# Mutating a nanobody against antibiotic biosynthesis monooxygenase

Target, antibiotic biosynthesis monooxygenase from Actinomycetes: MTHGLVMDVPAPIEFYDAVHAEVARRSTGGIDGMLLHVGRPTTTGFQVLEIWESKEKCDRFFAEVVGPATASVSGGQAAPGQPVVEEFVPRGLVVPSAAIAF

Starting nanobody, numbered sequentially along the chain: EVQLVESGGGLVQPGRSLTLSCAASGFTVKYSYMGWYRQAPGKQRELVALIKVDGTTYADSVKGRFTISRDNAKNSIYLQMNSLRPEDTALYYCAKYISPGYGPPSEKNAYWGQGTQVTVSS

Every structure and outcome here was computed, so predictions rather than assays decided each round.

1. Tyr111Ser shortened a CDR3 side chain that had hydrogen-bonded to the target's Glu87. The predicted outcome was a loss of affinity, and the starting nanobody remained the working design. The variant could not be placed reliably on the target; serine was probably too short to reach the glutamate.

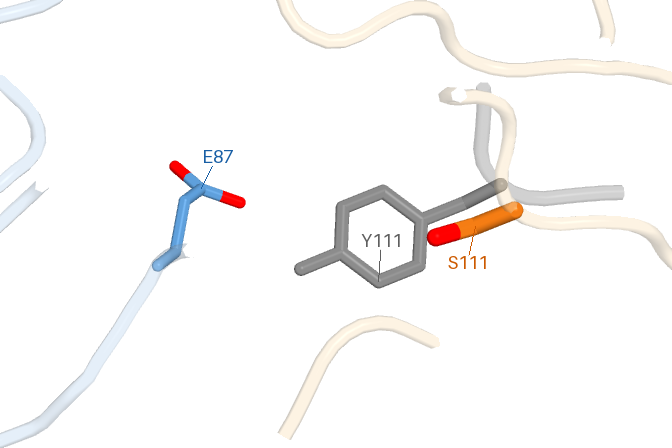
Tyr111Ser near target Glu87, with the old side chain gray, the new one orange and the target blue. The close-ups each come from a single predicted structure, whose polar contacts are dashed; the text follows the consensus of the predictions, so the two can differ.

2. Pro100Leu/Gly101Leu changed neighbors in CDR3, where the proline had rested on target Phe62 and the glycine had only grazed the surface. Modelled affinity worsened, and both mutations were dropped. No dependable pose emerged. The loop may have needed proline's rigidity, glycine's small size, or both.

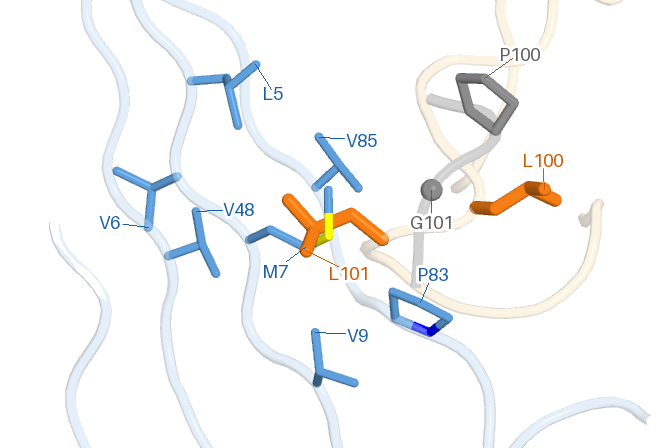
Pro100Leu/Gly101Leu laid onto the earlier pose, near target Leu5, Met7, Val9 and Val85.

3. Tyr31Ala/Ile98Glu replaced a CDR1 ring lying against the target's helical Glu56, Asp59 and Arg60, and a CDR3 side chain touching its Val85 and Glu87. The pair made the binder less sticky in the prediction and was discarded. Its placement was uncertain, but lost ring packing or repulsion from target Glu87 could have been responsible.

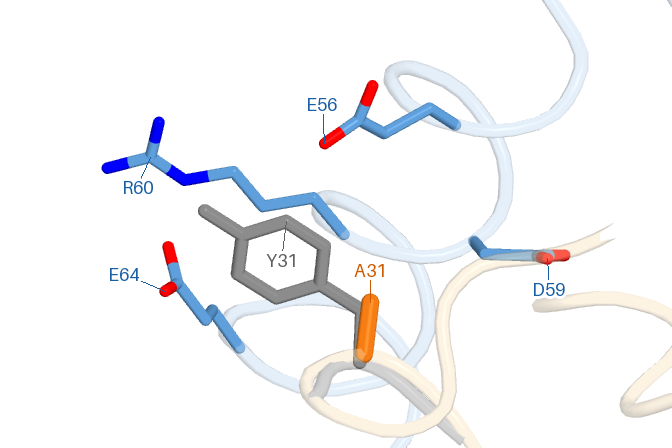
Tyr31Ala laid onto the earlier pose, near target Glu56, Asp59 and Arg60.

4. Asn109Ile removed a CDR3 amide that had hydrogen-bonded to the target backbone at Pro83 and Val85. The mutation was computed to be unfavorable and was not kept. No convincing complex resulted, plausibly because an isoleucine side chain cannot form those bonds.

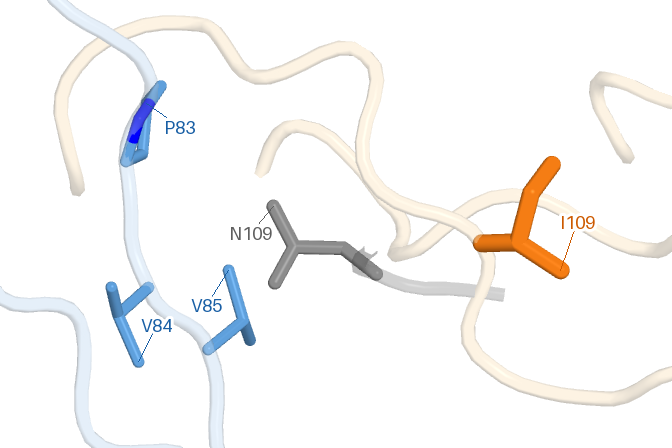
Asn109Ile laid onto the earlier pose, near target Pro83, Val84 and Val85.

5. Phe27Tyr/Tyr31Met altered two CDR1 rings: Phe27 had brushed target Lys55 and Asp59, while Tyr31 had packed along the same helix. According to the prediction, the variant bound worse than the working design, which stayed unchanged. With two mutations and no trustworthy pose, neither could be singled out.

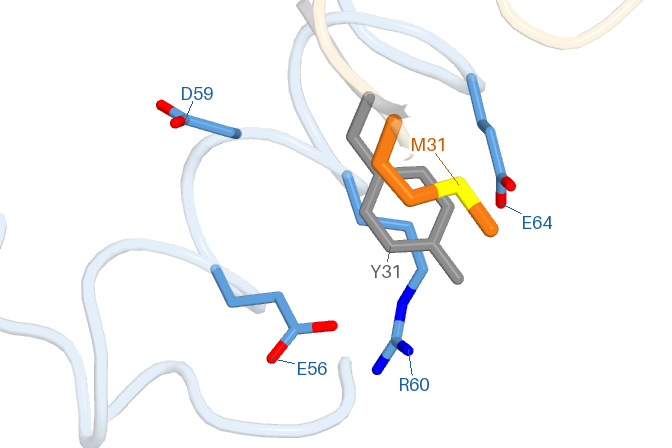
Tyr31Met near target Glu56, Asp59 and Arg60.

6. Tyr31Asp changed only the ring that lay against target Glu56, Asp59 and Arg60. It was expected to weaken binding and was set aside. The pose was unresolved, but aspartate probably sacrificed packing while bringing negative charge to a largely acidic helix. A need for the ring would also fit rounds 3 and 5.

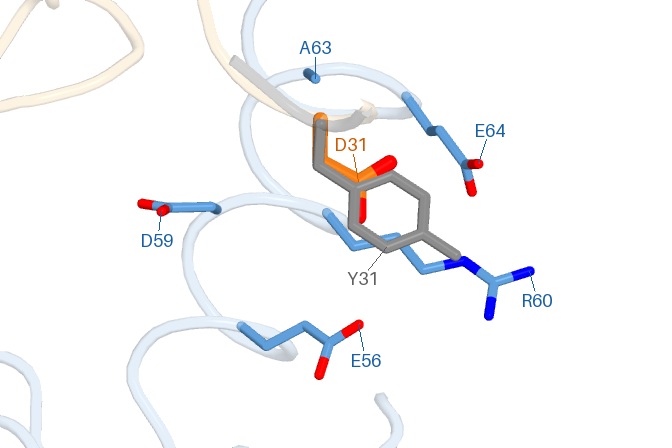
Tyr31Asp laid onto the earlier pose, near target Glu56, Asp59, Arg60 and Glu64.

7. Val53Thr swapped a methyl for a hydroxyl on a CDR2 residue touching target Ala63. The predicted outcome was a gain of affinity, and the variant became the working design. Thr53 still touched Ala63, and the binder's Tyr33 gained a hydrogen bond to that residue's backbone. Threonine may have preserved valine's fit while better suiting the polar surroundings.

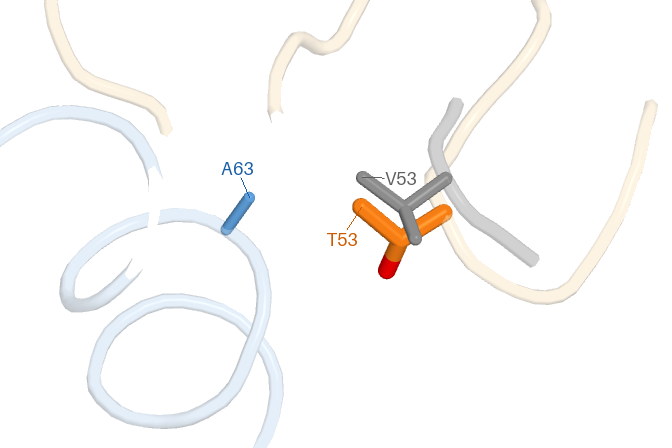
Val53Thr beside target Ala63.

8. Ser99Lys/Pro104Leu changed two CDR3 residues: the serine had leaned on target Phe62, and the proline had skimmed target Ala79. Computed affinity improved, so both were carried forward. Lys99 lay along the target's Leu5, Cys58, Phe62 and Val85, hydrogen-bonded to its His3 and formed salt bridges with its Asp59 and Glu87. Leu104 met target Ala78. Binder Thr53 gained a bond to the target backbone at Ala63, while binder Asn109 lost its bond at Pro83. Lysine's greasy stem and charged tip seemed to suit this mixed site despite the target's nearby Lys55, although leucine may have contributed too.

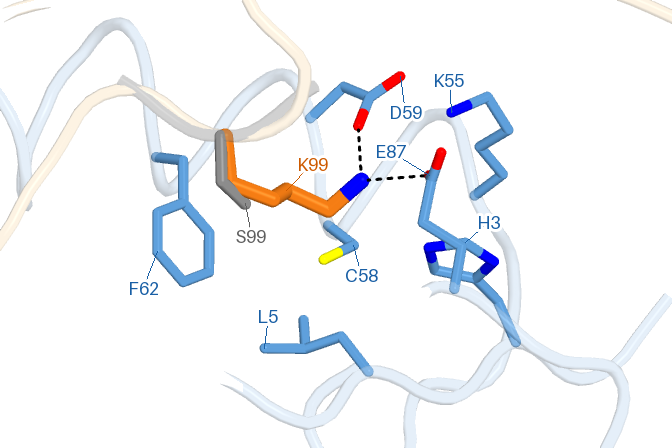
Ser99Lys among target His3, Leu5, Asp59, Phe62 and Glu87.

9. Pro105Asp replaced a CDR3 proline that had no lasting contact with the target. In the model it made the binder stickier, and it was kept. Asp105 made no stable contact either, but binder Leu104 traded target Ala78 for Met7 and Pro83, and binder Tyr31 gained packing against target Asp59. Binder Tyr102 and Ser106 lost their packing against target Val48 and Gln82, respectively. The benefit was probably indirect, with the loop settling differently once freed of proline.

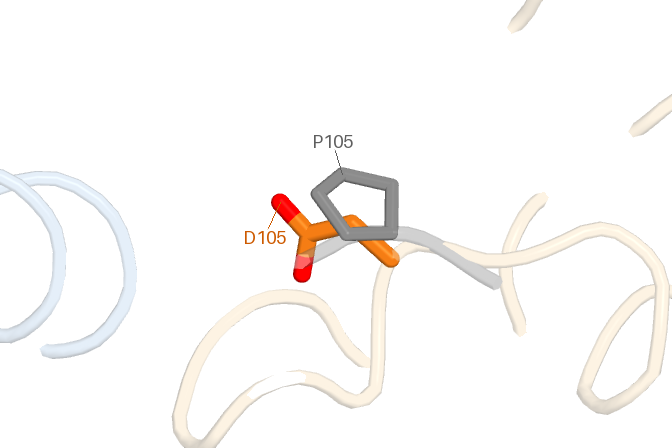
Pro105Asp, with no target residue close enough to draw.

10. Ile98Phe/Tyr102Phe altered two CDR3 contacts. Ile98 had touched target Val85 and Glu87; Tyr102 had sat among target Met7, Val19, Phe46 and Val66, its backbone bonded to target Thr70. The pair was predicted to be unfavorable and was rejected. Phe102 preserved those contacts, whereas Phe98 lost its hold, and hydrogen bonds to target Glu56 and His3 disappeared elsewhere. This suggested a poor fit at position 98, though neither mutation was tested alone.

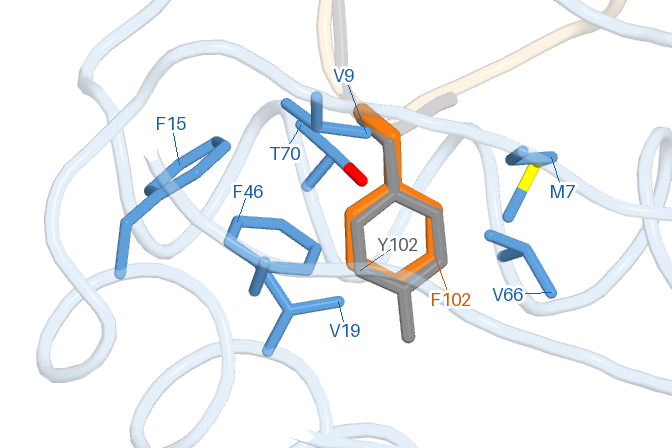
Tyr102Phe among target Met7, Val19, Phe46, Val66 and Thr70.

11. Ser32Arg/Thr53Val enlarged a CDR1 serine that had scarcely reached target Ala63 and replaced the threonine bonded to that residue's backbone. According to the prediction, the variant bound far worse than the working design, which was retained. No reliable pose was found. Undoing round 7 probably cost something, and arginine may also have crowded the helix.

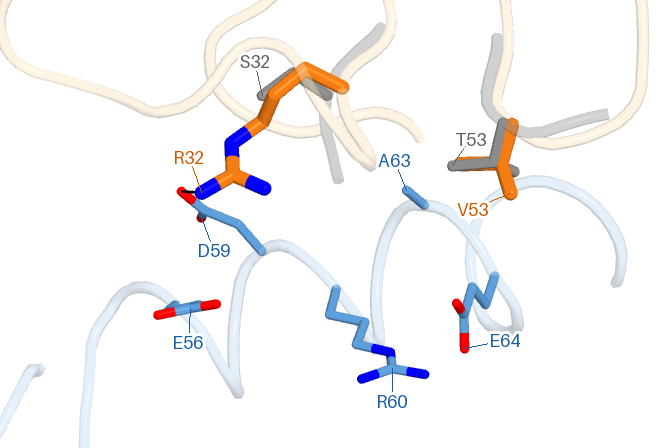
Ser32Arg/Thr53Val near target Asp59, Arg60, Ala63 and Glu64.

12. Lys99Trp put a bulky ring in place of the lysine bridging target Asp59 and Glu87. It was expected to weaken binding greatly and was dropped. The binder shifted, with Trp99 meeting target Val9, Phe15, Phe46, Thr70 and Pro83, while binder Thr28 and Thr53 lost their hydrogen bonds to the helix. The new packing apparently could not replace the charged anchor.

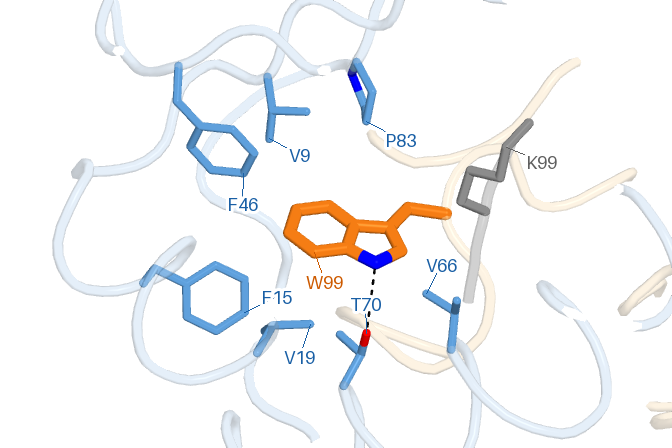
Lys99Trp near target Val9, Phe15, Phe46 and Thr70, with the old binder laid onto the new pose.

13. Tyr102Trp/Lys108Asn changed the CDR3 ring in the target's hydrophobic pocket and a lysine resting against target Gln82. The predicted outcome was a gain of affinity, and both joined the working design. Trp102 kept tyrosine's contacts and also reached target Tyr16 and Val48, while Asn108 hydrogen-bonded to Gln82. A fuller pocket, the new bond, or both could explain the gain.

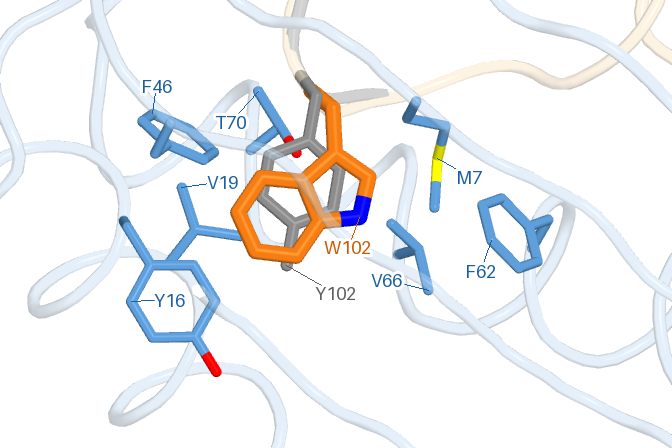
Tyr102Trp among target Met7, Tyr16, Val19, Phe46 and Val66.

14. Leu104Tyr/Ser106Tyr added two rings to CDR3. Leu104 had nestled against target Met7, Pro83, Val84 and Val85, while Ser106 had no persistent partner. Modelled affinity worsened sharply, and neither was kept. Tyr104 lay instead against target Thr70 and Ala78, bonding to the target backbone at Gly76 and Gln77, and Tyr106 remained unengaged. Leaving the hydrophobic patch may have outweighed the new bonds, although Tyr106 could have shared the blame.

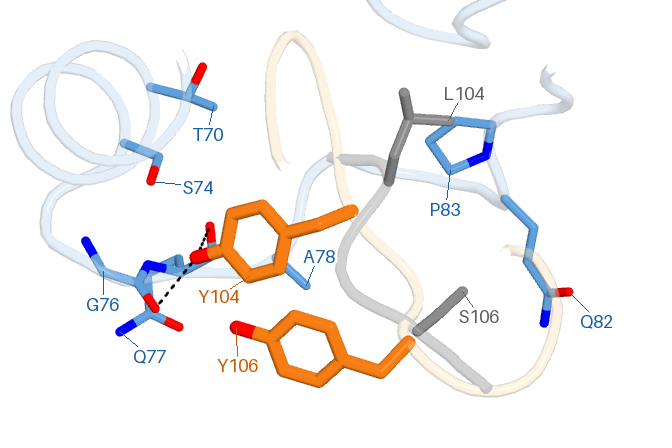
Leu104Tyr/Ser106Tyr near target Thr70, Gly76, Gln77, Ala78 and Pro83.

15. Asn109Asp put an acid in place of the amide that was by then bonded again to the target backbone at both Pro83 and Val85. It left the binder far less sticky in the prediction and was discarded. Asp109 made only glancing contact there. Like isoleucine in round 4, aspartate lacks a side-chain hydrogen-bond donor, which this site probably required.

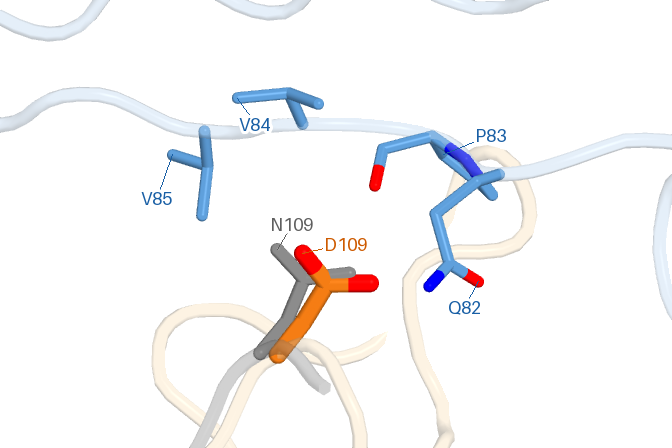
Asn109Asp beside target Gln82, Pro83, Val84 and Val85.

16. Lys99Leu/Asn108Arg replaced the lysine paired with target Asp59 and Glu87 and the asparagine bonded to target Gln82. The combination was computed to be unfavorable and was not adopted. The binder moved: Leu99 met target Met7, Val9 and Pro83, Arg108 bonded to the backbone of target Pro80, and binder Thr28 and Thr53 lost their bonds to the helix. The resemblance to round 12 suggested that losing lysine mattered, without excluding an effect of arginine.

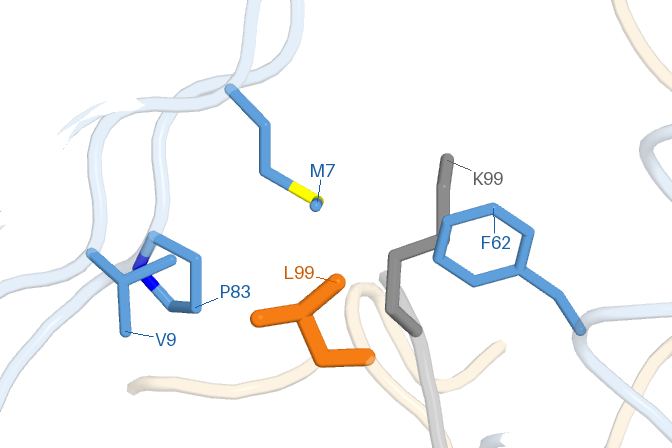
Lys99Leu near target Met7, Val9, Phe62 and Pro83, with the old binder laid onto the new pose.

The best design carried Val53Thr/Ser99Lys/Tyr102Trp/Pro104Leu/Pro105Asp/Lys108Asn. It was predicted to bind far better than the starting nanobody, with a confidently modelled interface.

Final sequence: EVQLVESGGGLVQPGRSLTLSCAASGFTVKYSYMGWYRQAPGKQRELVALIKTDGTTYADSVKGRFTISRDNAKNSIYLQMNSLRPEDTALYYCAKYIKPGWGLDSENNAYWGQGTQVTVSS

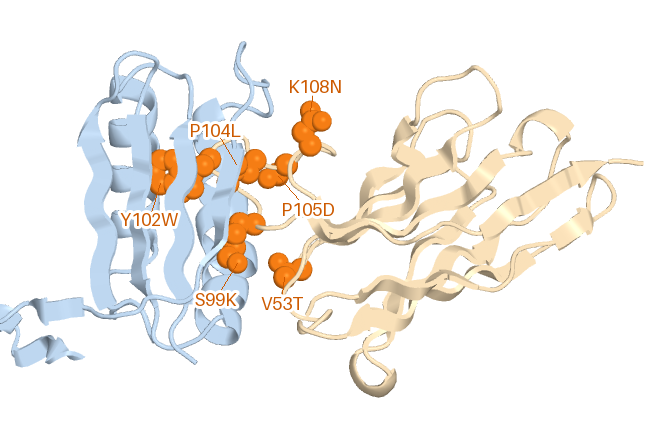
The final complex, with the target pale blue, the binder pale orange and the mutated side chains as orange spheres.

Against this target, the predictions favored a CDR3 combining hydrophobic packing with well-placed polar groups: lysine at 99 between the target's Asp59 and Glu87, a large aromatic at 102 in the pocket, aliphatic side chains at 98 and 104, and an amide at 108. These preferences rested largely on paired mutations. Single mutations supported the binder's Lys99, the hydrogen-bond donors Asn109 and Tyr111, Tyr31 and Thr53 along the target helix, and aspartate over proline at 105. The predictions argued against acids at 31 or 109, hydrophobic replacements at 99 or 109 and, less certainly, extra bulk at 32, 98, 100, 101 or 104.